# Variants of a minibinder against phosphatase NudJ

The target was the gammaproteobacterial phosphatase NudJ: MRFLPHVTVATIVEDAGRFLMVEEYRDNRIVLNQPAGHLEADESLIEAARREVLEETAWHVEITGLVGLYLFKADNGTTYQRTCFHARALSIQDGRKLDDGILRALWMTPQEIEQRHADLRSPLVLGCIQDYLNKPLYSLDLIR

The starting binder was: SDREDLFEQVSFLIELLRSGDASPENAEAVFQRIIRAYRNAPDVSPDDLQELFERFQKALDEAEARLQ

In silico complex, binder last:
């Protein structure tokens, strides 16, 4: 049997020092994450990132660069490959119903996120933010 | 404990309903998933579940009334 990790995307959307976060029910607990989700059939990674931000937060965004590529093994043994992008917020679709399992979207400072460390979906939530803040953004020309 | 986790999660969900942060539809769907996850836990009683159903329904009704 071939090893099949879950291919996922995540997006850092930052405005004036605040980060767009999603509070959702996952794996029997309420957690905080970037807007994120699985790559679906017949879409690009960039299309998936834009779609997940819209579905989970109601924001239309412009994907602007690549933050990093990550592997993460969850407690249940599932391996995720996360591709993390950066995006600029364009506009919000007022009144849009958020995806099933999403309780709210909210803008949080890094300090607010750290104060809720125990609620984070994984170590990558802060790890991606730290990489975004401390490292260069990579060109989307890497994504074909 | 499972009982503490259950009550904490439902209490938080009620807060989100009352603040308007979560929609009634999404909150109700999540509530059902939380109840399904915990209803068979050994430290969760039928009285606990009934109390949480009543508290949640009250918050849901209040939130839906505000959207009228």
């Amino acid at each position: 049997m071939r090893f099949l990790p879950h291919v996922t995307v995540a997006t850092i959307v930052e405005d004036a020092g605040r980060f767009l976060m999603v509070e959702e029910y996952r794996d029997n607990r309420i957690v905080l994450n970037q807007p994120a989700g699985h790559l679906e059939a017949d879409e690009s990674l960039i299309e998936a990132a834009r779609r997940e931000v819209l579905e989970e937060t109601a924001w239309h965004v412009e994907i602007t660069g690549l933050v990093g590529l990550y592997l993460f093994k969850a407690d249940n043994g599932t391996t995720y490959q996360r591709t993390c992008f950066h995006a600029r917020a364009l506009s919000i679709q007022d009144g849009r119903k958020l995806d099933d399992g999403i309780l709210r979207a909210l803008w949080m400072t890094p300090q607010e996120i750290e104060q809720r460390h125990a609620d984070l979906r994984s170590p990558l939530v802060l790890g991606c933010i730290q990489d975004y803040l401390n490292k260069p953004l990579y060109s989307l020309d890497l994504i074909r | 404990s499972d009982r503490e986790d259950l009550f904490e999660q439902v209490s938080f969900l009620i807060e989100l309903l009352r603040s308007g942060d979560a929609s009634p539809e999404n909150a109700e769907a999540v509530f059902q998933r939380i109840i399904r996850a915990y209803r068979n836990a050994p430290d969760v009683s039928p009285d606990d579940l009934q109390e949480l159903f009543e508290r949640f329904q009250k918050a849901l009704d209040e939130a839906e009334a505000r959207l009228q």

All structures and outcomes described here were computed rather than measured.

## Round 1: L16E/I34Y

Predicted binding favored the starting design, our first template, over L16E/I34Y by a wide margin. Binder L16 had rested against target L103 and R104, and binder I34 against target Y25. The variant could not be placed reliably. A carboxylate beside a leucine may have been costly, though the bulkier tyrosine could also have contributed.

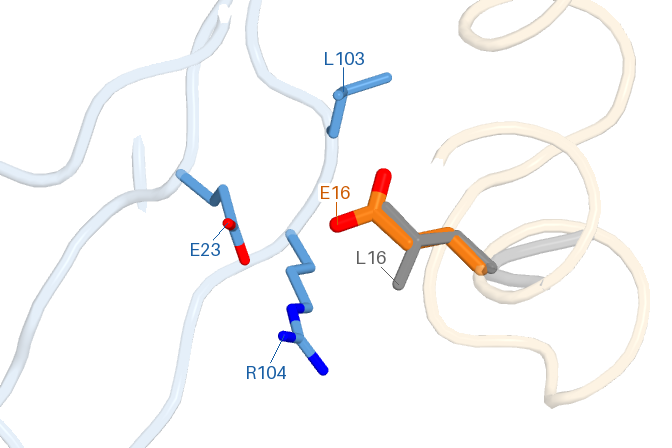
L16E overlaid on the template's pose near target E23, L103 and R104, with the old side chain gray, the new one orange and target residues blue. Each close-up shows one of several predicted models, with close polar atoms joined by dashes; the discussion ignores those that don't recur across predictions.

## Round 2: D21K/A22L

The affinity of D21K/A22L was estimated to be far below the template's. In the loop between the binder's first two helices, D21 had formed a salt bridge with target R104, while A22 had grazed target L103. No dependable pose emerged. Lysine presumably turned attraction into repulsion, but its effect was not isolated.

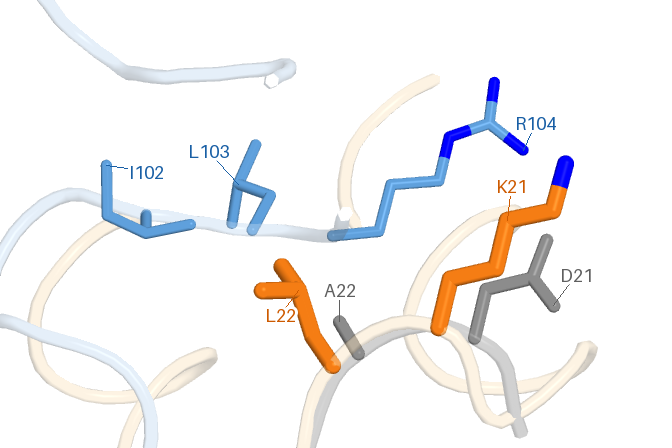
D21K/A22L overlaid on the template's pose near target I102, L103 and R104.

## Round 3: F12Y/R33M

Versus the template, F12Y/R33M was predicted to be the stronger binder, and it became the new template. On the first helix, Y12 kept the phenylalanine's contacts with target E23 and I30, reached L103, and added hydrogen bonds to E23 and R104. On the second, M33 lay against target Y25, as the arginine had, and also against D100 and G101.

A hydroxyl suits a ring bordered by charged groups, and flexible methionine can mold itself to a loop. Either could explain the gain.

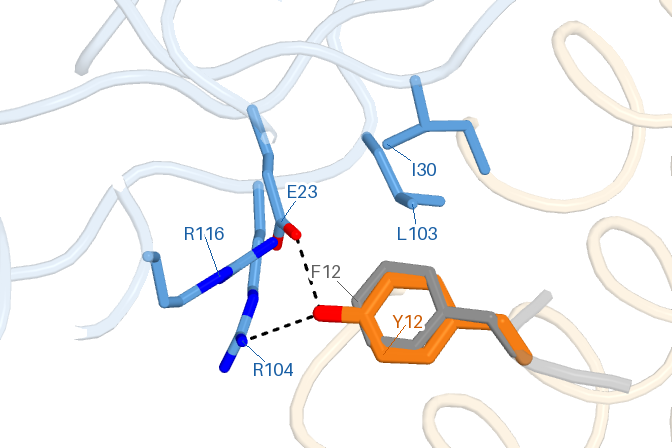
F12Y among target E23, I30, L103, R104 and R116.

## Round 4: I34S

I34S was expected to bind more tightly than the template, and was carried forward. Serine still touched target Y25, so the differences lay nearby. Binder Q9 traded its packing against target I30 for a hydrogen bond to Y25, and binder A37 and Y38 settled against target N28. Removing the β-branched isoleucine may have let the helix seat differently.

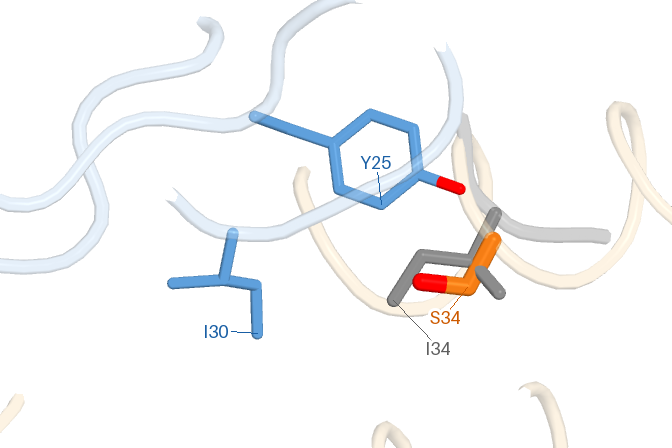
I34S beside target Y25 and I30.

## Round 5: L13F/L16R

Modelled binding by L13F/L16R trailed the template's badly. Both leucines had leaned on target L103, with L16 also meeting target R104, and the variant found no convincing pose. Phenylalanine may have crowded the patch, or the new arginine may have repelled R104.

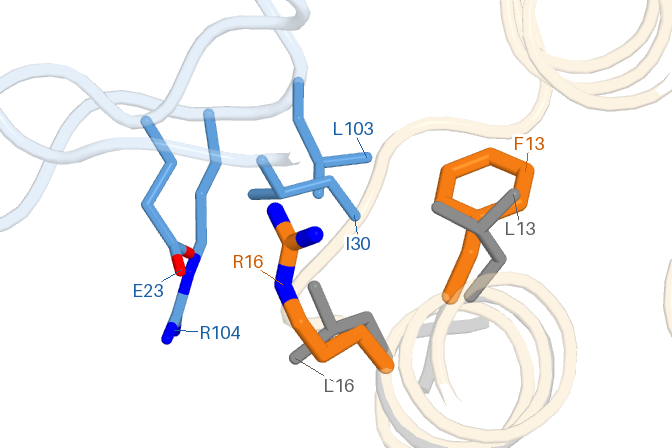
L13F/L16R overlaid on the template's pose near target E23, I30, L103 and R104.

## Round 6: A22I/A37D

Between A22I/A37D and the template, the predicted advantage went to the variant, which became the template. I22 touched target L103, as alanine had. D37 kept the contacts with target Y25 and N28 and added a hydrogen bond to Y25. Meanwhile, binder Q9 left that tyrosine for target I30, and binder N26 gained packing against target L98 and a bond to the D99 backbone.

More nonpolar surface beside a leucine and an acceptor for a tyrosine hydroxyl both make chemical sense, but neither was tested alone.

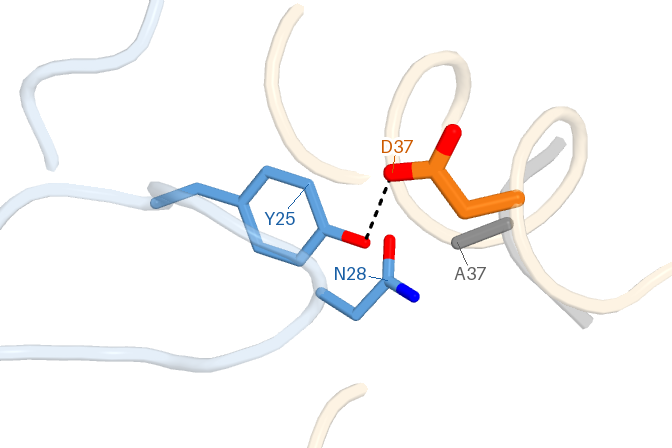
A37D beside target Y25 and N28.

## Round 7: I22V/D37P

The estimated affinity of I22V/D37P fell far short of the template's. V22 still met target L103, but P37 lost the hydrogen bond to target Y25 and only brushed Y25 and N28. Contacts made by binder Q9, Y12 and L16 also dropped away. Proline, which disrupts a helix's backbone hydrogen bonding, seemed the likelier cause.

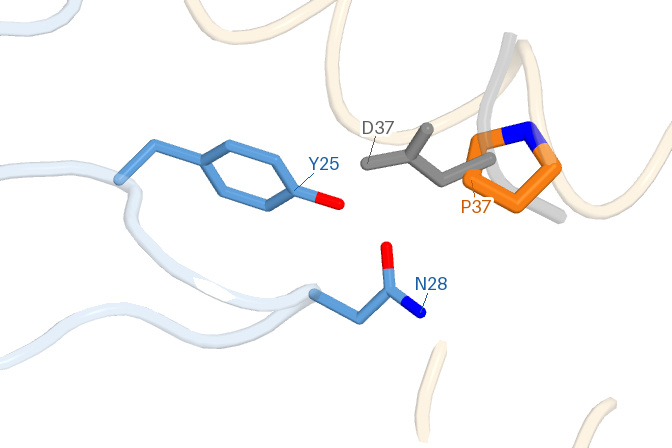
D37P beside target Y25 and N28.

## Round 8: E25D/V30L

Against the template, E25D/V30L was predicted to be much the weaker binder. Binder E25 had touched target K97, and V30 had nestled among target Y25, G101 and L103. The variant's pose was uncertain, so one can only infer that leucine was too long for that space or aspartate too short for the lysine.

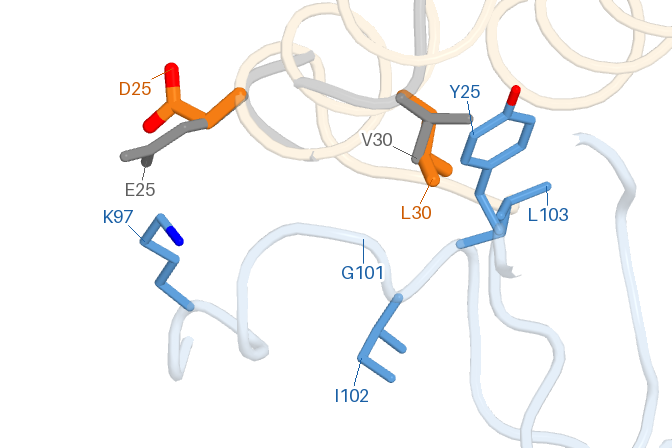
E25D/V30L overlaid on the template's pose near target Y25, K97, G101 and L103.

## Round 9: N26H/D37G

One would expect N26H/D37G to bind far more weakly than the template. Binder N26 had hydrogen-bonded to the backbone of target L98, D99 and I102, whereas histidine held only L98. G37 made a backbone hydrogen bond to target N28 but gave up Y25, and glycine may also have loosened the helix. A new salt bridge from binder E25 to target K97 evidently did not compensate.

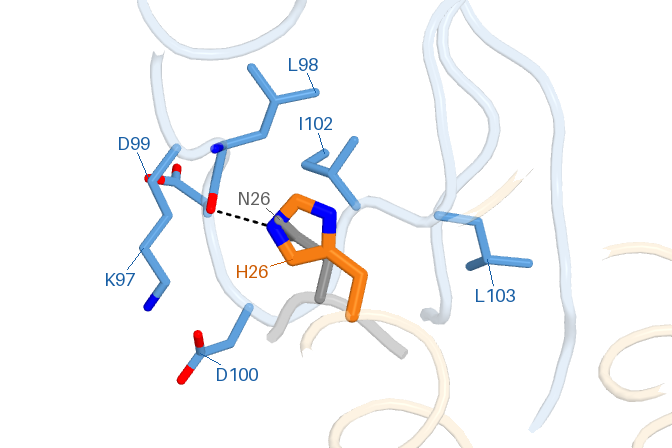
N26H against target residues K97 to D100, I102 and L103.

## Round 10: I22A/N26R

Computed binding by I22A/N26R lagged behind the template's. A22 scarcely reached target L103. R26 bonded to the backbone of target D99, D100 and I102, but let go of L98. The salt bridge from binder D21 to target R104 and the bond from binder Q9 to target N28 disappeared, suggesting that the rearranged contacts came at a cost elsewhere.

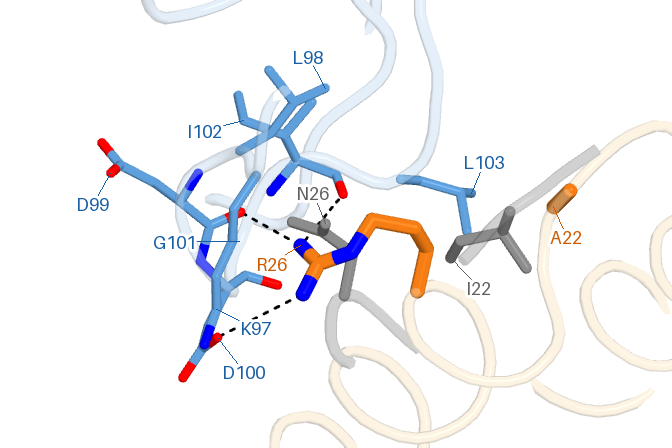
I22A/N26R beside target residues K97 to L103.

## Round 11: A29V/V30L

A29V/V30L against the template gave a large predicted advantage to the template. Binder A29 had sat against target D100, with V30 in its niche beside target G101. The variant docked differently, placing V29 on target L126 and Q130, and L30 on target I113, E114 and L126. This again suggested that leucine fitted the original niche poorly, although V30L was never tried alone.

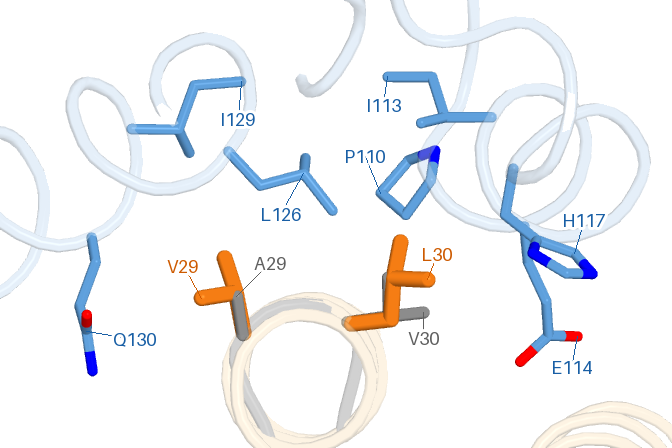
A29V/V30L near target I113, E114, L126 and Q130, with the old binder overlaid on the new pose.

## Round 12: A29N/S34L

The affinity of A29N/S34L was estimated to be close to that of the template, which was retained. N29 stayed against target D100 and bonded to the G101 backbone, L34 touched target Y25 as serine had, and binder Q9 gained a bond to the backbone of target I30. The contacts did not explain why the added bonds brought no benefit.

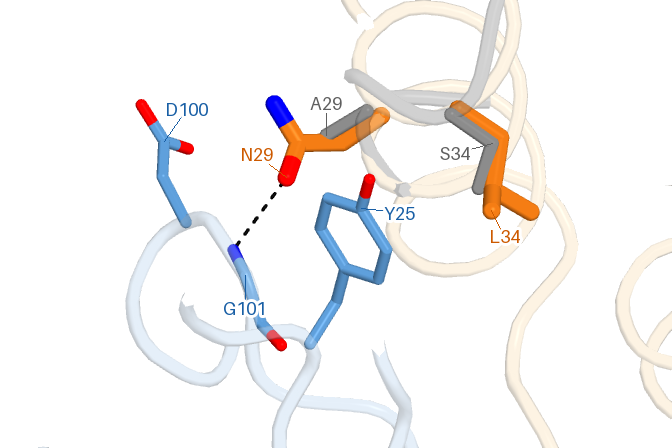
A29N/S34L beside target Y25, D100 and G101.

## Round 13: Y12R/E25W

Relative to the template, Y12R/E25W was modelled as the weaker binder. W25 preserved the contact with target K97. R12 formed a salt bridge with target E23, but lost the tyrosine's contacts with L103 and R104 and brought positive charge close to target R104 and R116. Repulsion may have outweighed the new pairing.

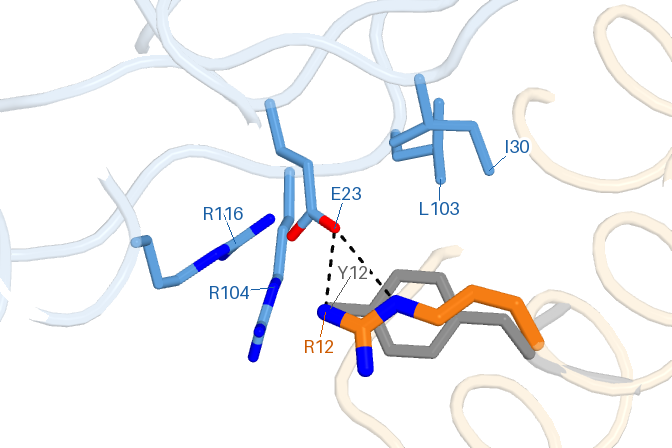
Y12R among target E23, I30, L103, R104 and R116.

## Round 14: I22Y/R36M

I22Y/R36M was expected to bind much less tightly than the template. Binder R36 had only skimmed target Y25, and methionine made no lasting contact. Y22 still met target L103, but binder Y12 no longer did, binder D21 lost its salt bridge, and binder Q9 lost its bond to target N28. The large ring may have pushed its neighbors out of position.

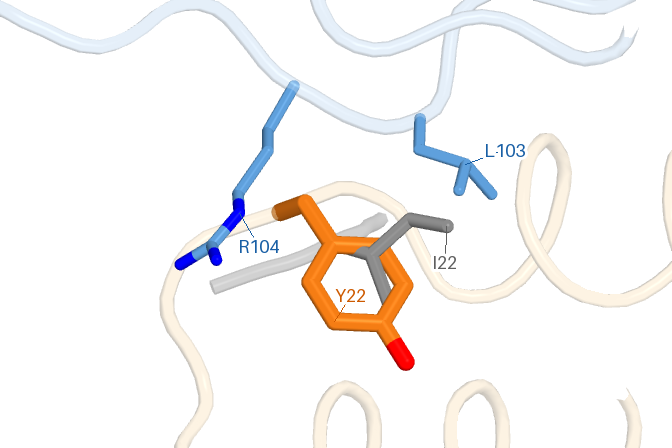
I22Y beside target L103 and R104.

## Round 15: Y12A/V30I

Predicted binding by Y12A/V30I fell far behind the template's. A12 retained none of the tyrosine's interactions, and the new isoleucine touched target Y25, I30 and L103 but no longer G101. The binder shifted, and its E25, N26 and A29 lost their packing against the target's loop. Either the missing ring or the extra methyl group could have been responsible.

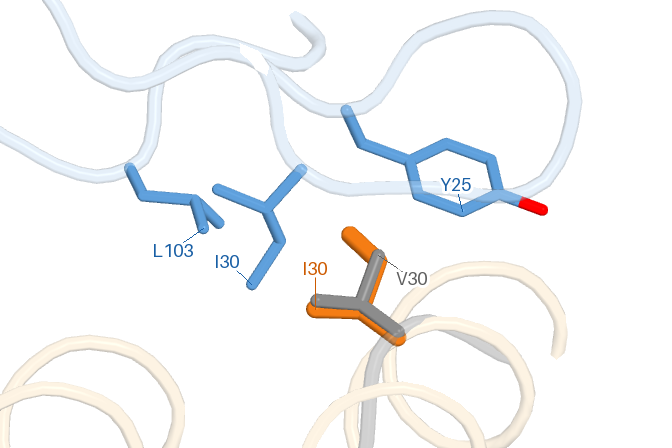
V30I near target Y25, I30 and L103, with the old binder overlaid on the new pose.

## Round 16: I22F/V30F

Comparing I22F/V30F with the template, the binding prediction heavily favored the template. Binder I22 and V30 had both touched target L103, and with phenylalanines there no reliable complex was obtained. The rings were probably too bulky for that surface.

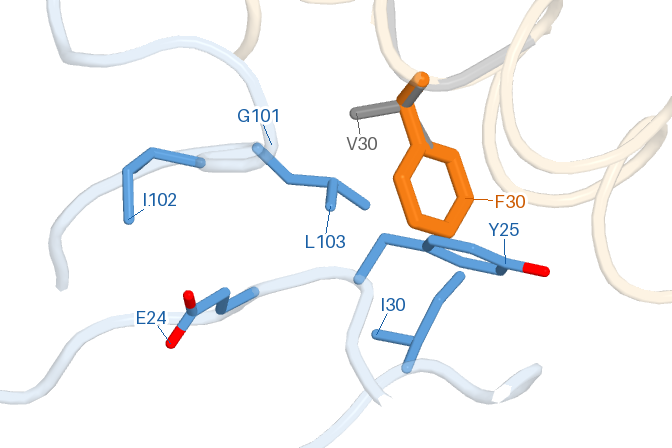
V30F overlaid on the template's pose near target Y25, I30, G101 and L103.

## Round 17: A29R/D37F

The affinity of A29R/D37F was estimated to be much lower than the template's. R29 added a salt bridge to target D100 and a bond to the L98 backbone, while binder N26 lost its hold on target L98 and D99. F37 touched target N28 but no longer Y25. Arginine may have displaced N26, and phenylalanine could not replace the aspartate's hydrogen bond.

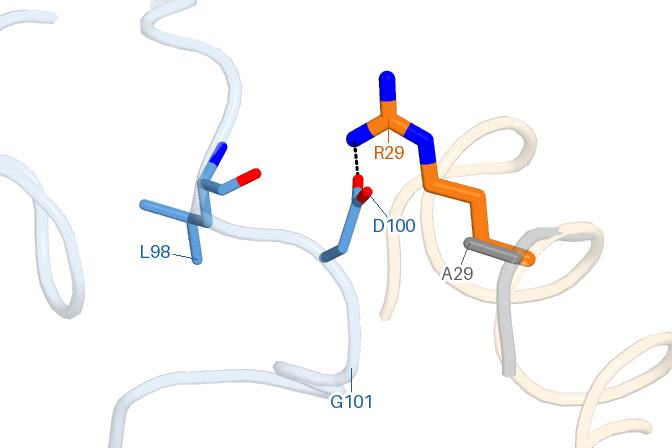
A29R beside target L98, D100 and G101.

## What NudJ wants from a binder

The best design came from round 6, carried F12Y/A22I/R33M/I34S/A37D, and was predicted to bind far better than the start, in a confidently modelled pose: SDREDLFEQVSYLIELLRSGDISPENAEAVFQMSIRDYRNAPDVSPDDLQELFERFQKALDEAEARLQ

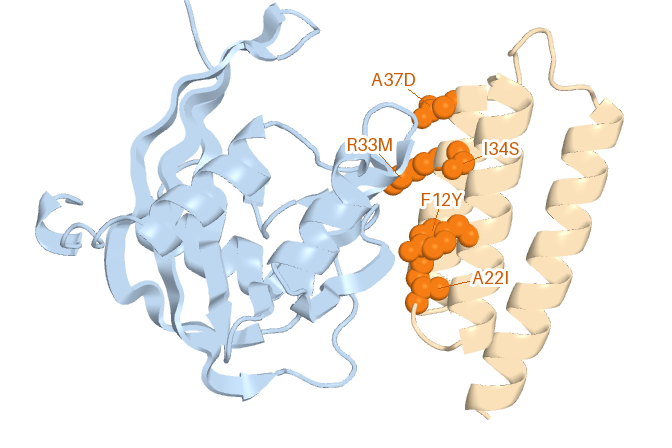
The final complex, with the target pale blue, the binder pale orange and side chains that differ from the start as orange spheres.

The predictions favored a compact aliphatic center, with binder L13, L16, I22 and V30 around target L103, and M33 alongside on target Y25. Every variant that enlarged V30 or put a ring at position 22 fared far worse, though each carried another mutation.

Around that center they favored well-placed polar groups: tyrosine at binder position 12 for target E23 and R104, aspartate at 21 for target R104, asparagine at 26 for the target's loop backbone, and aspartate at 37 for target Y25. Binder Q9 and Y38 held the backbone of target N28. Serine was preferred to isoleucine at 34, although leucine was tolerated alongside A29N.

Judging from paired mutations, the predictions argued against charge at 16, positive residues at 12 or 21, loss of the ring at 12, and proline, glycine or phenylalanine at 37. New salt bridges did not rescue variants that gave up the hydrogen bonds of binder Y12 or N26.